Researcher: The surface this minibinder covers on RsfS, the ribosomal silencing factor from Cyanophyceae, spans strands, loops and helices, mixing aromatic and charged side chains.

The target sequence is: MTKSHLHIENYSTEQKINQPTSSSISSQEFALMIADAADDRKANNIILLNVEKLSYLADYFVIMTGFSQPQLRAISMAIEDKVYEKLHRLPTRIEGKNEGNWILHDYGDVIAHIFLPEARDFYDLEAFWGSAERTIFQSK

The starting binder, 83 residues long, is: HMTREEREARQRELRGLIEEAAAEVERLLDLYREVQRAIARADGEEERALRRRAARVRRQLIDAIVNYLDKILALVDVIKAGQ

Structure prediction before any mutation:
């Protein structure tokens, strides 16, 4: 990339020319970071689904349970804070934040789903994506 | 205030809407895969146009998942109202 190219407008295979190479992590590492942030706020039954091989909308889903609306929001904030602190990434989309009965964070390559227990029982994402490789996150 | 019969009818209705919403999610997943395969075979302006279509389909897919979740939450609310 040259300075004559007005910083990224740019006319090369460059869509990567201003990306810091040292900040890249795999989607699996990113999903684990999200799970760890959620665990710090006592999210329960945290599961990672590898949906990468199925050409789905993301590489990983991170699915977890909180037991009250305030806890869902606290988990959501902890995820946002850690992801921004470590990677300077913002979600492209957050849904459900106002109601707090479920919250979705779309980061593109990873999507986090935070449920109250009743919603998780009826929202059978694991069954919907049942052919995906599943990892149960072990709380520390 | 709903009667028992009204709650049961509403539950049946919502379960049908949930099935329809799930089918729409599956349809959009299939469409997204088709667009991705087309991108793999395309170049130049055709590839750029297909990538814009993929982005639109992805937004529609997230919207469909949100709608599916909204219907599930409505069912949960009706079930809890009958307890």

How are the swaps judged?

Modeller: Structures are computed rather than measured, as is every verdict on whether binding rises, falls or holds. Each step alters one binder residue in the best design so far and is compared with that design.

Researcher: What does R58V, in helix 2, do?

Modeller: It is predicted to bind worse, so the starting design stays. Neither version has a reliable placement on the target, so contacts cannot explain the difference.

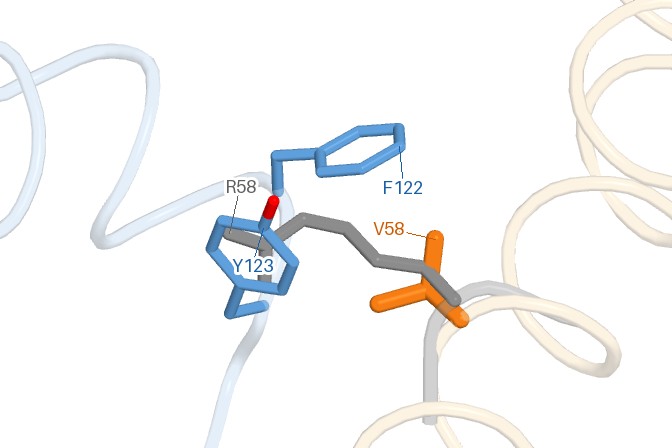
R58V near target F122 and Y123, with the old binder laid onto the new pose, the old side chain gray, the new one orange and target residues blue. These views use one predicted model apiece and draw its polar contacts as dashes; the text counts only contacts that most of the models share.

Researcher: And R33D, in helix 1?

Modeller: Predicted binding is far stronger, and the swap is carried forward. The binder now settles into a defined position, with D33 hydrogen bonding to target S55 and the backbone of target Y56, while resting against Y56. A short hydrogen-bond acceptor probably suits this loop better than long, positive arginine.

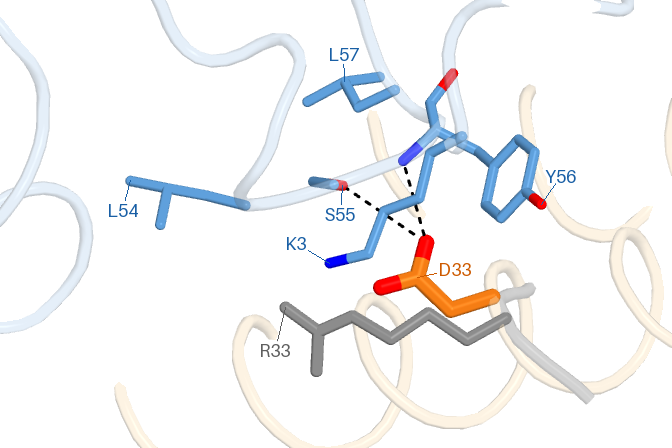
R33D with target K3, L54, S55, Y56 and L57.

Researcher: What about D63E, in helix 2?

Modeller: The predicted effect is strongly negative, so D63 stays. The aspartate forms a salt bridge with R93 on a target strand, whereas with glutamate the binder's placement becomes uncertain. Since the charge is unchanged, side-chain length seems to matter.

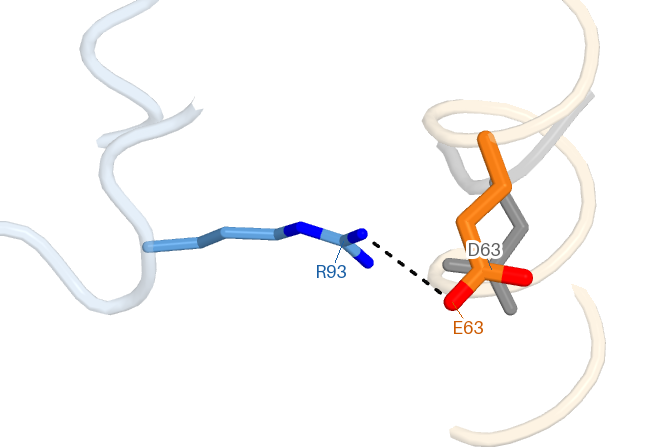
D63E with target R93.

Researcher: Back in helix 1, how does D33F fare?

Modeller: It is predicted to bind far worse, and D33 remains. Phenylalanine cannot make aspartate's hydrogen bonds to target S55 and Y56, and no dependable arrangement emerges. Alongside the arginine result, this suggests the site prefers a small, polar acceptor.

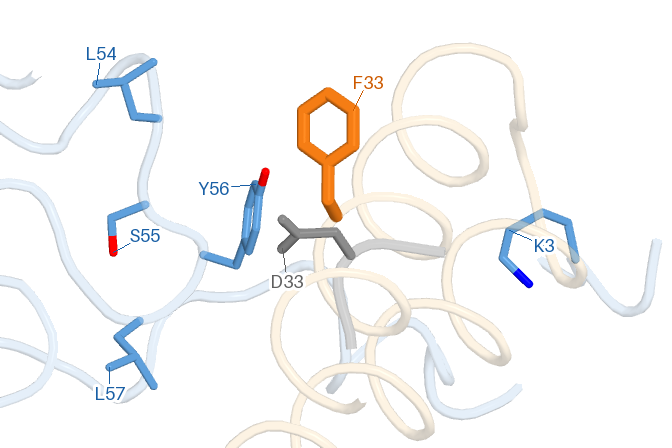
D33F with target K3, L54, S55, Y56 and L57.

Researcher: What happens with I62W, in helix 2?

Modeller: Predicted binding is much weaker, so I62 stays. Isoleucine lies against target R93, while the tryptophan variant cannot be placed reliably. Its large ring system may not fit between the binder's helix and the target's strands.

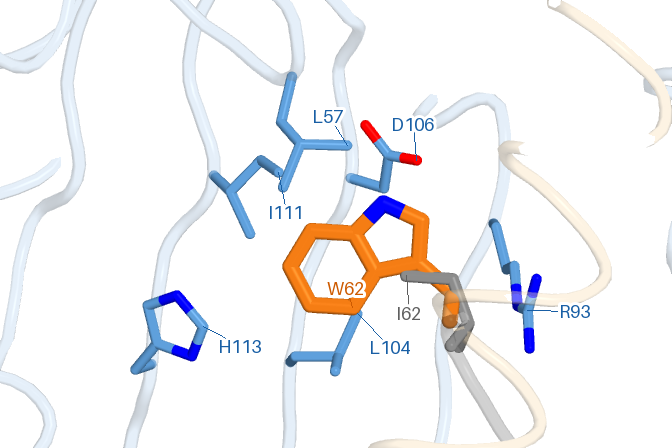
I62W with target L57, R93, L104, D106, I111 and H113.

Researcher: And I72F, farther along that helix?

Modeller: It is predicted to bind much worse and is set aside. Both side chains touch target F122 and Y123, but contacts shift elsewhere. Binder E26 gains target F128, and binder L73 trades target N101 for A119. Binder D33 loses its hydrogen bond to target S55, and binder L75 leaves target F122. The bulkier ring may nudge the whole binder out of position.

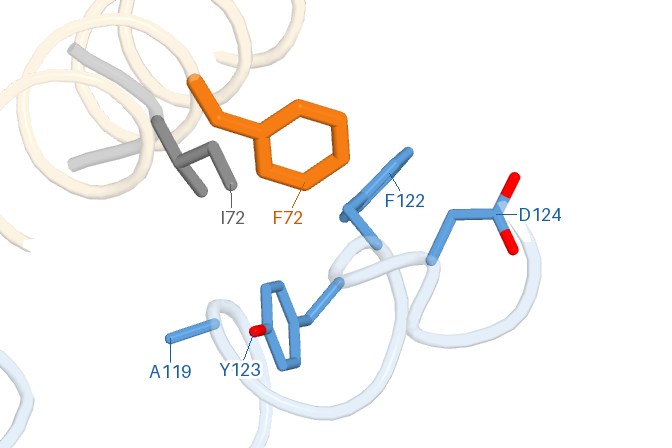
I72F with target A119, F122, Y123 and D124.

Researcher: How does R59S, also in helix 2, compare?

Modeller: The predicted effect is positive, and S59 joins D33 in the best design so far. Arginine only grazes target R93, whereas S59 hydrogen bonds to it through the binder's backbone. The benefit may therefore come from removing bulk and positive charge beside the target's arginine, more than from serine's hydroxyl.

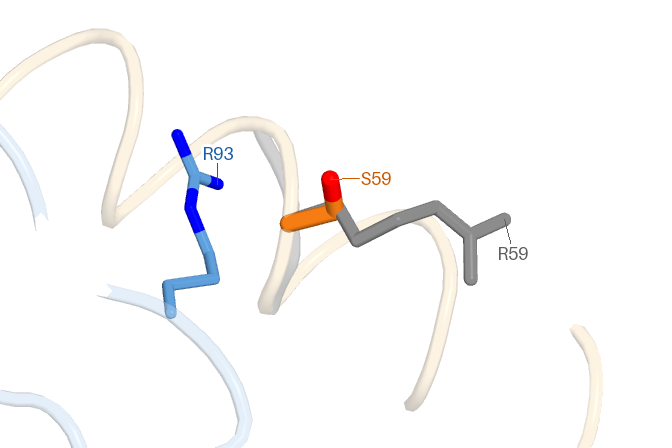
R59S with target R93.

Researcher: What does L29K do in helix 1?

Modeller: Predicted binding is about the same, so L29 stays. Leucine contacts target L57 and W129. Lysine contacts target S55 and W129, while binder I62 picks up target L57. Lysine's hydrocarbon stem plausibly stands in for part of leucine's surface.

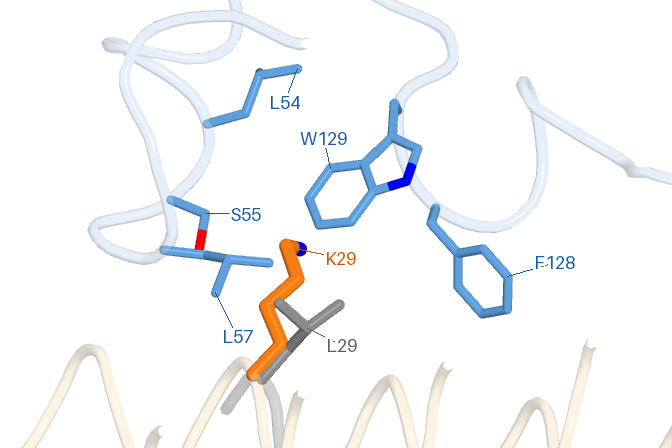
L29K with target L54, S55, L57, F128 and W129.

Researcher: And R58G, in helix 2?

Modeller: The predicted effect is large and negative, so R58 is retained. In the best design so far, this arginine hydrogen bonds to the backbones of target L57 and G108, leans on L57 and forms a salt bridge with target D106. Glycine has no side chain to do this and can destabilize a helix, either of which could explain why the variant has no clear placement. Valine also lacks arginine's reach and charge.

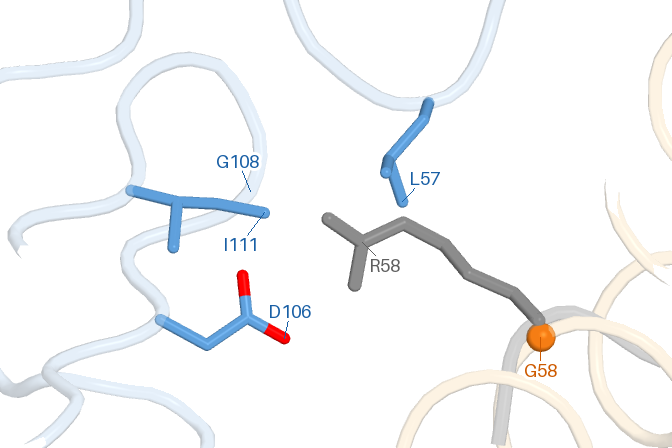
R58G, with the variant laid onto the earlier design's pose, beside target L57, D106, G108 and I111.

Researcher: What about D70A, in the same helix?

Modeller: The predicted effect is neutral, and D70 stays. Aspartate just brushes target W102 and alanine makes no lasting contact, so there seems little to lose.

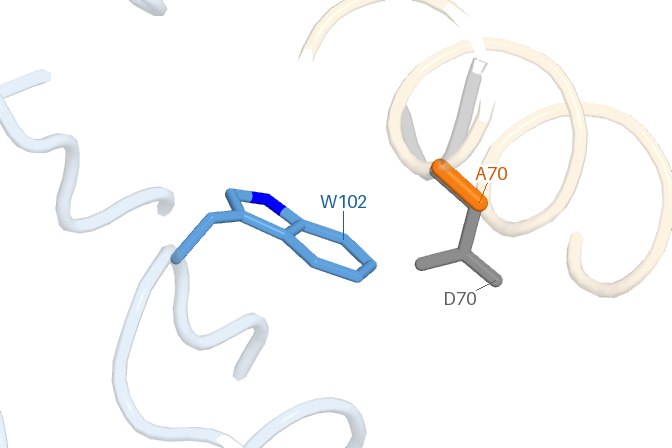
D70A with target W102.

Researcher: How does L73S, one turn along, fare?

Modeller: It is predicted to bind far better and is carried forward. Leucine sits against target N101, W102 and A119. Of these, serine keeps only N101, but adds a hydrogen bond to it. Nearby, binder D77 gains a hydrogen bond to target N101, the backbone of binder L69 gains one to target W102, and binder I72 meets target Y123. The smaller, polar residue probably lets this stretch of helix seat more closely.

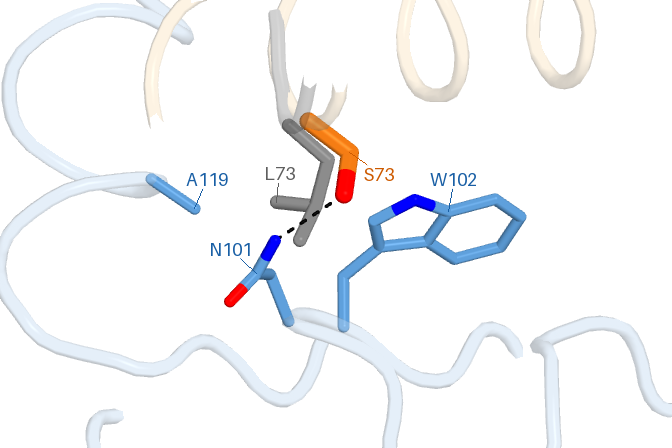
L73S with target N101, W102 and A119.

Researcher: With that in place, what does D70E do?

Modeller: Predicted binding is essentially unchanged, so D70 remains. Either acid only skims target W102. Together with the alanine result, this suggests that neither length nor charge matters much here.

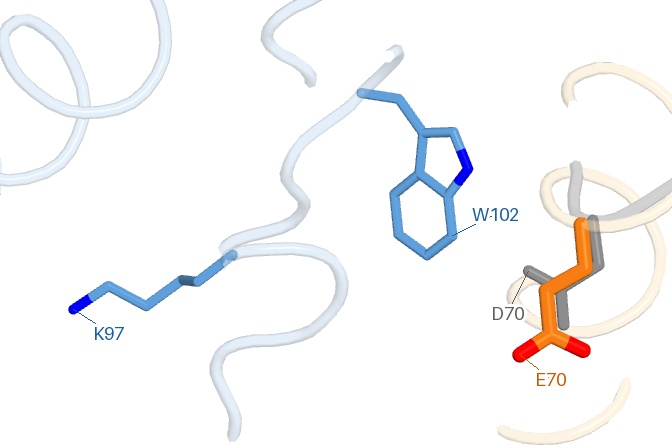
D70E with target K97 and W102.

Researcher: And Q11E, early in helix 1?

Modeller: It is predicted to bind about equally well and is not kept. Neither residue holds a contact with the target, so the added charge is probably too remote to matter.

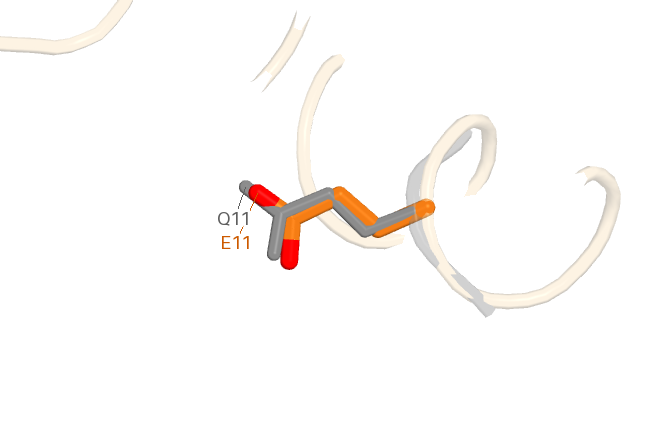
Q11E, with no target residue close enough to be drawn.

Researcher: What about R37F, toward that helix's other end?

Modeller: Predicted binding holds level, and R37 stays. Arginine rests on target Y56, while phenylalanine finds no consistent partner. That contact appears dispensable, and a nearby tyrosine does not guarantee that a new ring will stack.

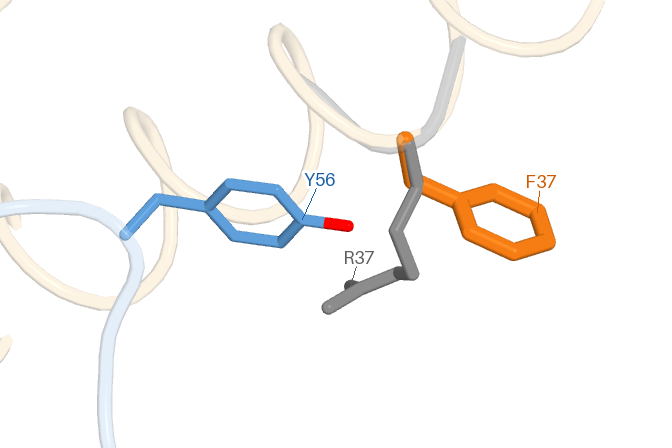
R37F with target Y56.

Researcher: How does D77T, in helix 2, compare?

Modeller: The predicted effect is negligible, so D77 remains. Aspartate's hydrogen bond to target N101 gives way to a glancing touch. Perhaps binder S73 already satisfies that asparagine, though the contacts do not settle it.

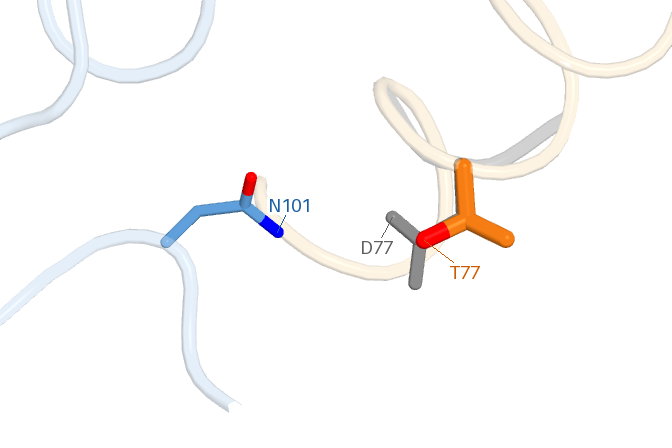
D77T with target N101.

Researcher: And A22E, in helix 1?

Modeller: Predicted binding is much the same, and A22 stays. Alanine lightly touches target F128, while glutamate comes near the similarly charged target D124. Any repulsion seems mild, possibly because water screens it.

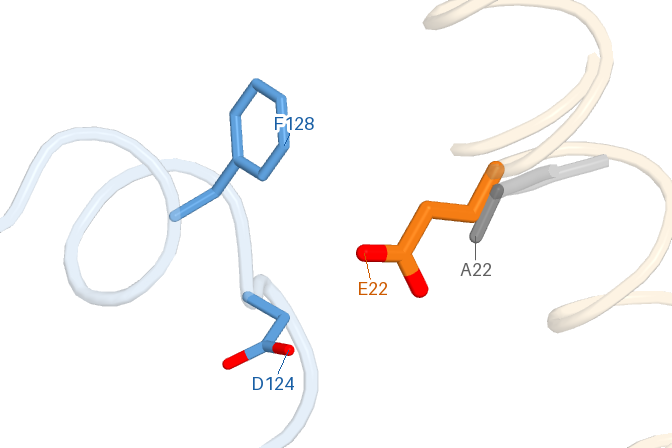
A22E with target D124 and F128.

Researcher: Which design is best overall?

Modeller: The one combining R33D, R59S and L73S. It is predicted to bind far better than the start, with a confidently modelled interface.

Its sequence is: HMTREEREARQRELRGLIEEAAAEVERLLDLYDEVQRAIARADGEEERALRRRAARVRSQLIDAIVNYLDKISALVDVIKAGQ

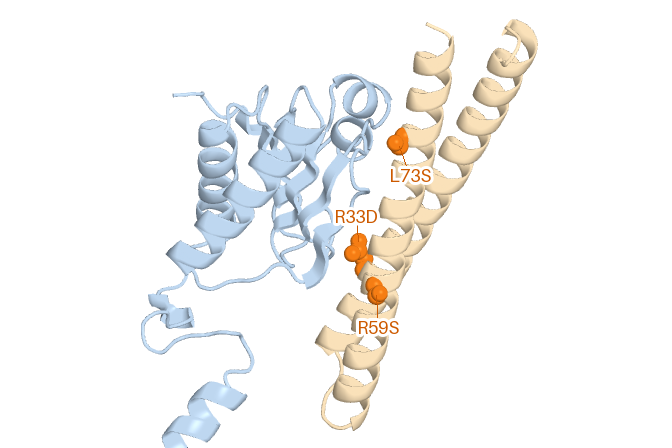
The whole final complex, with the target pale blue, the binder pale orange and the side chains from R33D, R59S and L73S as orange spheres.

Researcher: So what does this target want from a binder?

Modeller: The predictions favor closely fitted polar groups around a hydrophobic face. On the binder, that means aspartate at 33 for target S55 and Y56, arginine at 58 for target D106 and nearby backbone, and aspartate at 63 for target R93. Small serines are favored at 59, beside target R93, and at 73, beside target N101.

In the hydrophobic face, binder L29, Y32 and L61 cover target L57, and binder V66 and L69 cover target W102. Binder V25 and Y68 meet target F128, while binder I72, L75, V76 and I79 gather around target F122. Most of these are never varied, so their value is inferred from contacts alone.

The predictions disfavor replacing the isoleucines at binder 62 and 72 with large aromatics, putting bulky residues at 33, lengthening the acid at 63 or removing the arginine at 58. Binder positions 11, 22, 29, 37, 70 and 77 tolerate the swaps tried, with no predicted gain.